Q: The target is an acyl-CoA thioester hydrolase from Actinomycetes: MRIEATEAASVIVQRRVEWPDTDAAGHYHHSTVIRWIESAESVLHERLGLLDLFGVVPRVRYEVDYLARLWFRDRVDIEIRVAAVGRTSVTYSFEVRRGGEVAARGSMVAVSSDPQVGGTMPWLDEVRKALLESGPQARELISGA

The starting minibinder is: MDFGDLPSEEAKEALRRILEPELAGVPISGSPFRLPEDGSPVRIITYLFDPDLYPAVPASYLIQVVYDEDGELTTAYVQVRPH

The predicted pose of the binder on its target:
Amino acid sequence: MRIEATEAASVIVQRRVEWPDTDAAGHYHHSTVIRWIESAESVLHERLGLLDLFGVVPRVRYEVDYLARLWFRDRVDIEIRVAAVGRTSVTYSFEVRRGGEVAARGSMVAVSSDPQVGGTMPWLDEVRKALLESGPQARELISGA
Amino acid sequence: MDFGDLPSEEAKEALRRILEPELAGVPISGSPFRLPEDGSPVRIITYLFDPDLYPAVPASYLIQVVYDEDGELTTAYVQVRPH
């Protein structure tokens, strides 16, 4: 049972290194982590009822420590968590874990954009509250796992 | 053009000013980075610039800067992204 107290939103998603994620030697390309984190963010937004943010919350910065190699068919848990919410920005922290070992970790920054004027805009209060207070969300498992 | 999607000199200069402390002494590469075969840790910082957010930038850019395990900046990479 999860505590309903104010806790930042997070989600864990399962993924697997697929052939398109690798170079010729079977080692994954560093861009795979970025794609996984973007996928995990989408799952988080879906869990939070924030799918209306699609297309208006551009990502502007990733910082990733690549700590261990991952190989074709390796299974990972990707955890993304809201670390901070500014006036117009959100910072997520994340880890990519293979069997408890952290293979990659870091942060991603996204901003709320104003599609009418351009530039950034403040978060709606309800969005800010969802990010800061919704706590851990249900996991997403690999399909057919 | 070489790597076709490299930004104009004006756009490169604007990006350098934004990133100056992090790019000092490291030329911007047109070739993508690959993780070390020996598994040595690296940190990659990726910046995404979009004219809708940064009007002085004439196209969408992806910039990556790479730090080795000692924290030394070793390379940078720039790619123009389709708008």
């Amino acid at each position: 049972m999860r505590i309903e107290a104010t806790e930042a939103a997070s989600v864990i998603v399962q993924r697997r290194v697929e052939w398109p994620d690798t170079d010729a030697a079977g080692h994954y390309h560093h861009s795979t982590v970025i794609r996984w984190i973007e996928s995990a963010e989408s799952v988080l937004h879906e869990r939070l009822g924030l799918l209306d943010l699609f297309g208006v919350v551009p990502r502007v910065r990733y910082e990733v420590d690549y700590l261990a190699r991952l190989w074709f068919r390796d299974r990972v848990d990707i955890e993304i968590r809201v670390a901070a919410v500014g006036r117009t920005s959100v910072t997520y922290s994340f880890e990519v874990r293979r069997g408890g070992e952290v293979a990659a970790r870091g942060s991603m920054v996204a901003v709320s954009s104003d599609p009418q004027v351009g530039g950034t805009m403040p978060w709606l209060d309800e969005v800010r509250k969802a990010l800061l207070e919704s706590g851990p969300q249900a996991r997403e498992l690999i399909s057919g796992a | 053009m070489d790597f076709g999607d490299l930004p104009s000199e004006e756009a490169k200069e604007a990006l350098r000013r934004i990133l100056e402390p992090e790019l000092a002494g490291v030329p911007i590469s047109g070739s993508p980075f690959r993780l070390p075969e020996d598994g040595s840790p690296v940190r990659i910082i990726t910046y995404l610039f979009d004219p809708d957010l940064y009007p002085a930038v004439p196209a969408s850019y992806l910039i990556q800067v790479v730090y080795d395990e000692d924290g030394e900046l070793t390379t940078a990479y720039v790619q123009v992204r389709p708008h």

A: Every structure and binding effect described here comes from computation rather than experiment.

Q: What do the binder mutations L35M and P36V do?

A: Their predicted effect is negative, so the starting design remains the current lead. Binder L35 rests against target H27, Y28, H30 and Y66; methionine trades the last two for D23 and H29. Position 36 stays peripheral, while binder R34 loses its salt bridge to target D23. Neither mutation can be blamed alone.

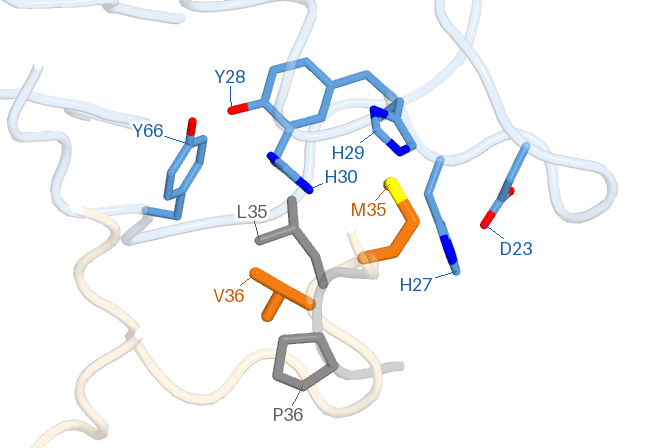
L35M and P36V near target D23, H27, Y28, H29, H30 and Y66, with old side chains gray, new ones orange and target residues blue. The close-ups each come from a single predicted structure, whose polar contacts are dashed; some don't hold up in repeat predictions, and the text doesn't count them.

Q: How about F33P with L53V, both in loops?

A: This is expected to be a stronger binder and becomes the current lead. Proline keeps position 33's backbone hydrogen bond to target H30. Valine retains target P58 but exchanges V111 and G119 for S113, and binder Y54 now meets target V60. A smaller residue may let that loop settle, though either mutation could be responsible.

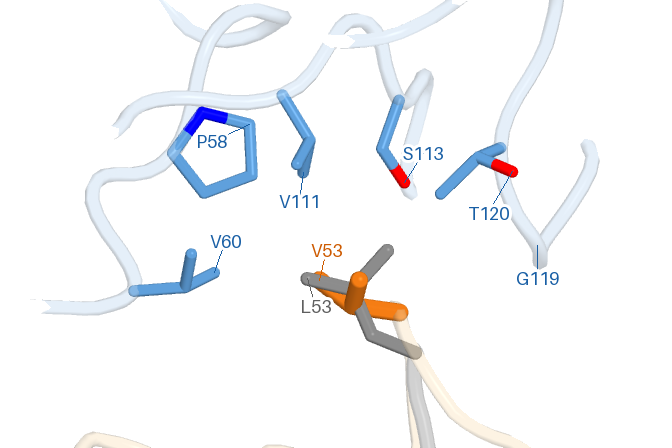
L53V among target P58, V60, V111, S113 and G119.

Q: And E10S with Y47L?

A: Predicted binding hardly changes, and neither is kept. Binder E10, in the first helix, loses its salt bridge to target R61. On the first strand, leucine at 47 still touches R61, although binder I45 no longer does. That salt bridge appears dispensable.

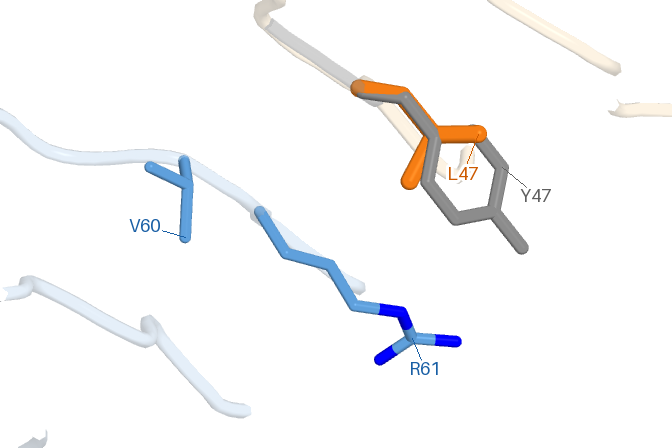
Y47L beside target V60 and R61.

Q: What comes of V42P and Q64E?

A: The pair is expected to make a weaker binder and is dropped. Position 42 keeps its backbone bond and packing with target Y66, and binder E64, on the second strand, gains a hydrogen bond to target H30. These contacts don't explain the decline; proline straining the strand is one possibility.

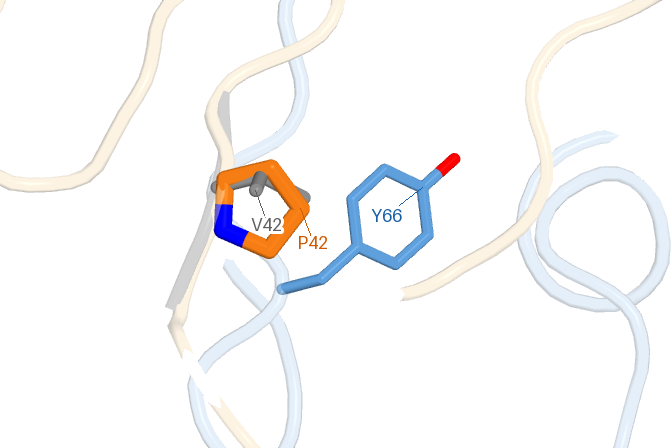
V42P beside target Y66.

Q: What if the step is P33D with L35F?

A: The predicted effect is negative, so the current lead stands. The backbone at 33 still bonds to target H30, and phenylalanine meets target Y28, H30 and Y66 as leucine does. Binder P36 even adds a backbone bond to target R69, so the contacts offer no clear cause.

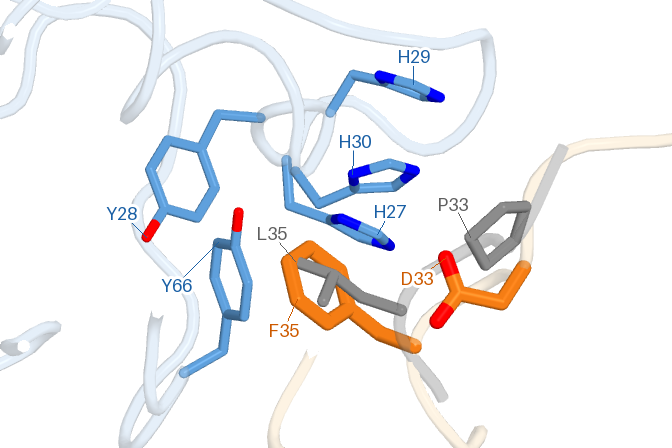
P33D and L35F near target Y28, H30 and Y66.

Q: How does R43L fare alone?

A: It is expected to be a far weaker binder, and arginine stays. From the binder's first strand, R43 forms salt bridges with target E63 and D65. With leucine, the binder cannot be placed reliably on the target. A hydrophobic side chain cannot pair with those acids, which suggests that this charge match anchors the strand.

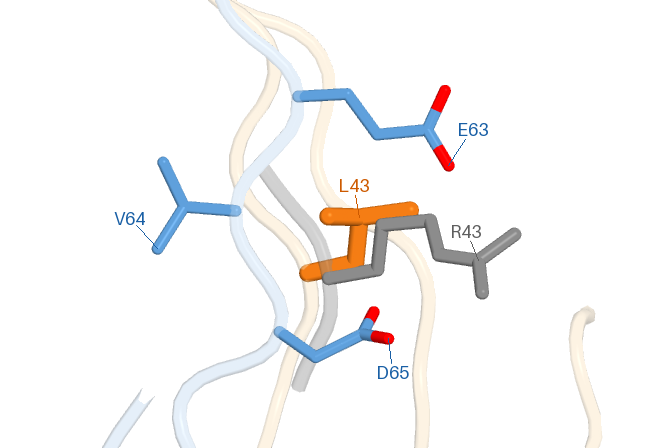
R43L laid onto the earlier design's pose, beside target E63, V64 and D65.

Q: What about L35F paired with L48E?

A: The predicted effect is neutral, and neither is adopted. Phenylalanine adds target H29 and R69 to position 35's neighbors. Glutamate at 48 keeps the backbone bond to target V60 but loses leucine's packing there. Both mutations may be tolerated, or a gain may offset a loss.

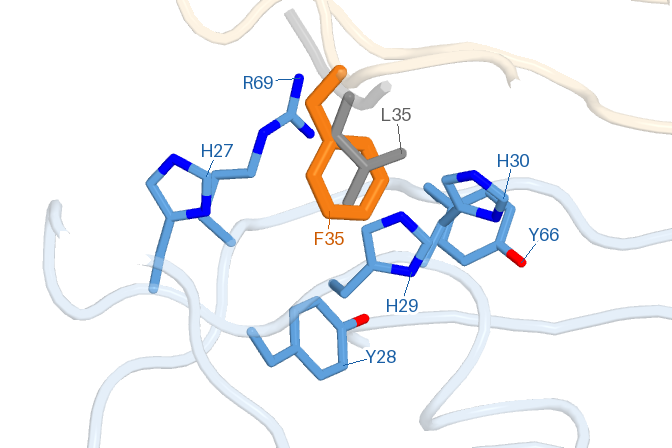
L35F among target Y28, H29, H30, Y66 and R69.

Q: And the loop mutation E37P?

A: Binding is expected to stay about the same, so E37 remains. Proline removes a negative charge close to target D23 and preserves the backbone bond to target R69. Any repulsion between the two acids seems to cost little.

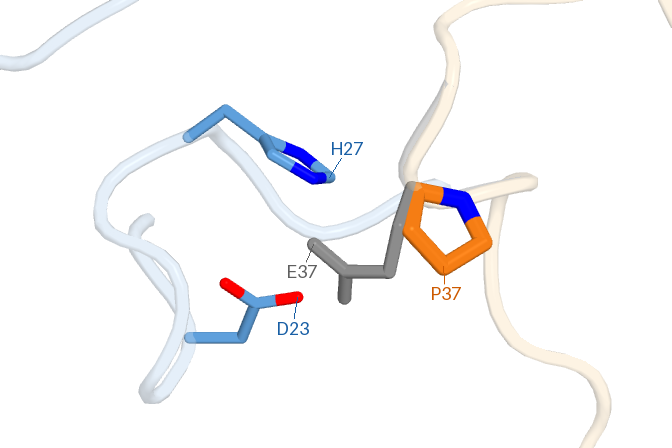
E37P near target D23 and H27.

Q: What does P7T do, near the binder's N-terminus?

A: The predicted effect is large and positive, making this the current lead. Neither proline nor threonine here holds a lasting contact with the target. However, binder F3 now lies against target R61, while binder D5 meets target G86 and hydrogen-bonds to the backbone of R87. Removing proline's rigid ring plausibly frees the loop to reach this surface.

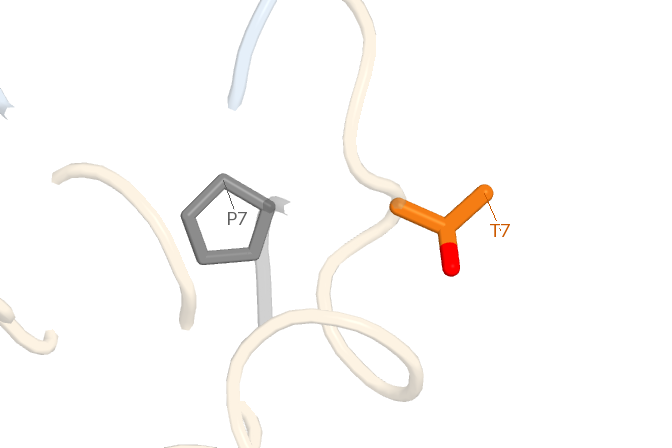
P7T with the old binder laid onto the new pose and no target residue close enough to draw.

Q: How about R34G?

A: The predicted effect is negligible, and the current lead is unchanged. Glycine gives up the loop's salt bridge to target D23 and only grazes target H30, so that charge pair apparently contributes little.

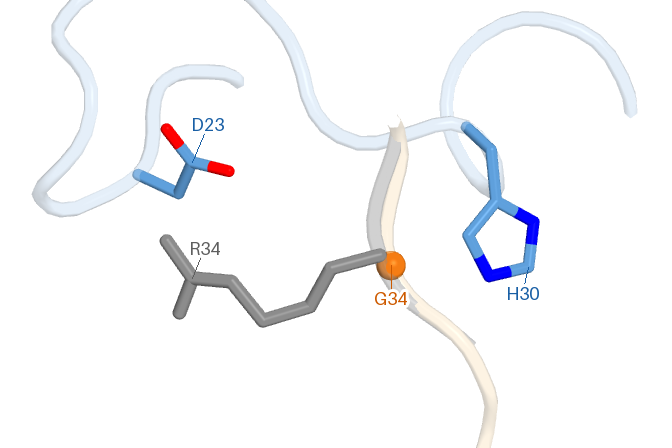
R34G near target D23 and H30.

Q: What follows from L48F with V53R?

A: A much weaker binder is expected, and both are discarded. Phenylalanine preserves position 48's contacts with target V60 and Y62. Valine at 53 sits against target P58 and S113, whereas arginine merely brushes P58, V60 and V111. Binder F3 and D5 also lose their contacts with target R61, G86 and R87. A long, charged residue may suit this mostly nonpolar patch poorly, but the step doesn't separate the mutations.

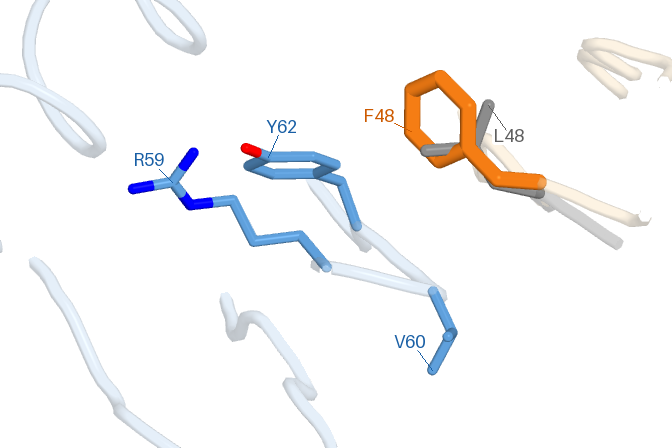
L48F beside target R59, V60 and Y62.

Q: And D5F by itself?

A: Its predicted effect is negative, so aspartate is retained. Binder D5 nestles against target G86 and R87 and hydrogen-bonds to the backbone of R87, T88 and S89, plus the T88 and S89 side chains. Phenylalanine makes no persistent contact, probably because its ring cannot replace a carboxylate in that polar network.

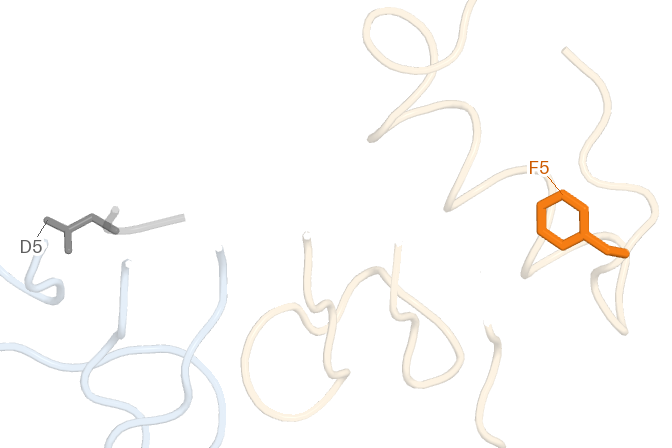
D5F with the old binder laid onto the new pose and no target residue close enough to draw.

Q: What happens with Y47M?

A: It is expected to be neither stronger nor weaker, and tyrosine stays. Binder positions 45 and 47 both loosen against target R61. Meanwhile binder M1 gains a backbone bond to R61, and binder F3 reaches target V60 and V109, perhaps compensating. As with leucine earlier, the aromatic ring seems optional.

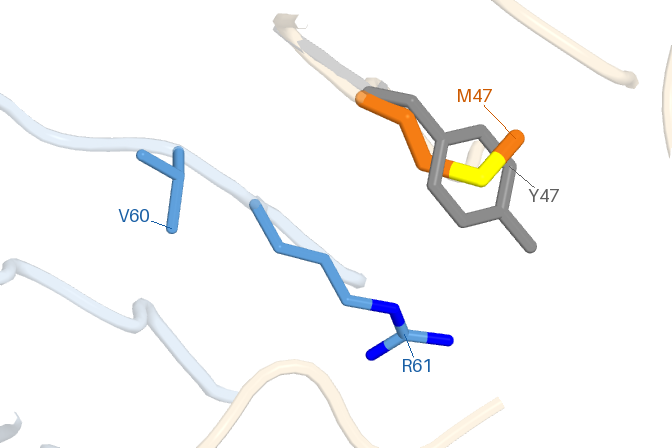
Y47M beside target V60 and R61.

Q: How do L6V and V53M do together?

A: Their predicted effect is strongly negative, so neither carries forward. Binder position 6 loses its faint touch on target T120. Methionine at 53 keeps target P58 and swaps S113 for V111, G119 and T120, while binder F3 and D5 lose their hold on target R61, G86 and R87. Either mutation might dislodge the N-terminal loop.

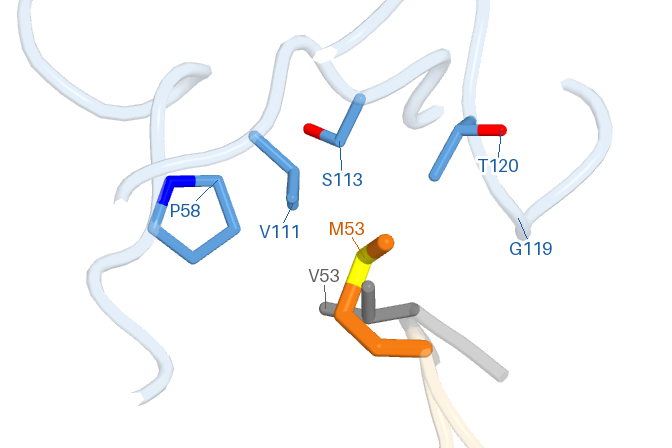
V53M among target P58, V111, S113, G119 and T120.

Q: What about E37R with Q64I?

A: Expected binding is essentially level, and the current lead stays. Arginine adds a salt bridge to target D23 and keeps the backbone bond to target R69; binder position 64 only skims target H30 either way. Again, charge near D23 seems to matter little.

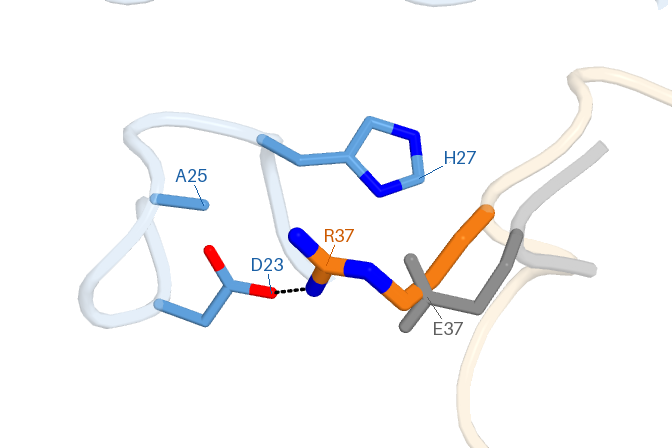
E37R near target D23, A25 and H27.

Q: And P41I, just before the binder's first strand?

A: That is expected to be a weaker binder, so proline stays. Proline lightly touches target Y66 and L67. Isoleucine presses more closely on L67, but binder V53 loses contact with target S113. Proline may help position the strand, although the contacts don't establish this.

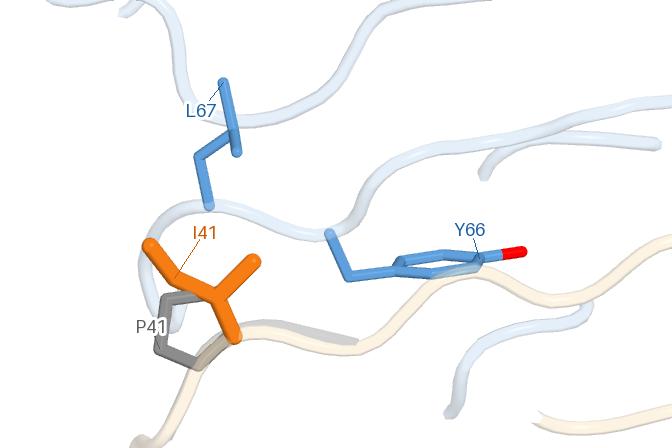
P41I beside target Y66 and L67.

Q: Which design ranks best overall?

A: The one carrying P7T, F33P and L53V, expected to be a far stronger binder than the start: MDFGDLTSEEAKEALRRILEPELAGVPISGSPPRLPEDGSPVRIITYLFDPDVYPAVPASYLIQVVYDEDGELTTAYVQVRPH

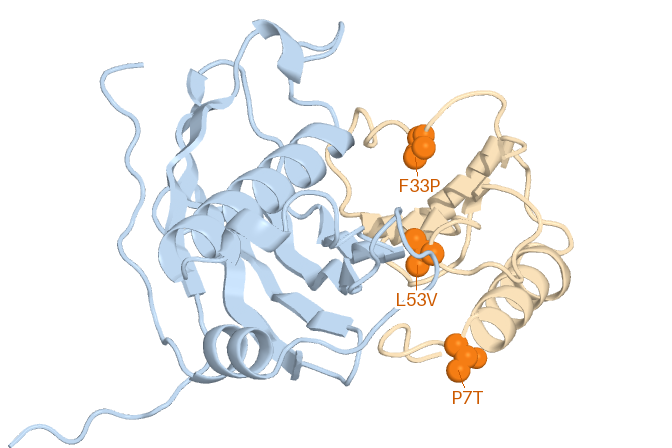
The final complex, with the target pale blue, the binder pale orange and side chains that differ from the start as orange spheres.

Q: So what does this target want from a binder?

A: The predictions favor a binder strand whose V42, I44, T46 and L48 pair backbone to backbone with target Y66, V64, Y62 and V60. On that strand they favor a positive side chain at 43, facing target E63 and D65. Leucine at binder position 35 suits the aromatic patch of target Y28, H30 and Y66, with binder P33 bonding to H30 through its backbone.

They also favor threonine over proline at binder position 7, with F3 against target R61 and a small hydrogen-bond acceptor, D5, at the target's R87 to S89 loop. Compact valine looks preferable at binder position 53, though every mutation there comes paired with another.

The predictions argue against hydrophobic replacements for binder R43 or D5 and against isoleucine at 41, and less certainly against long side chains at 53 or proline at 42. Binder positions 10, 34, 37 and 47 appear tolerant, and adding a salt bridge to target D23 brings no evident predicted benefit.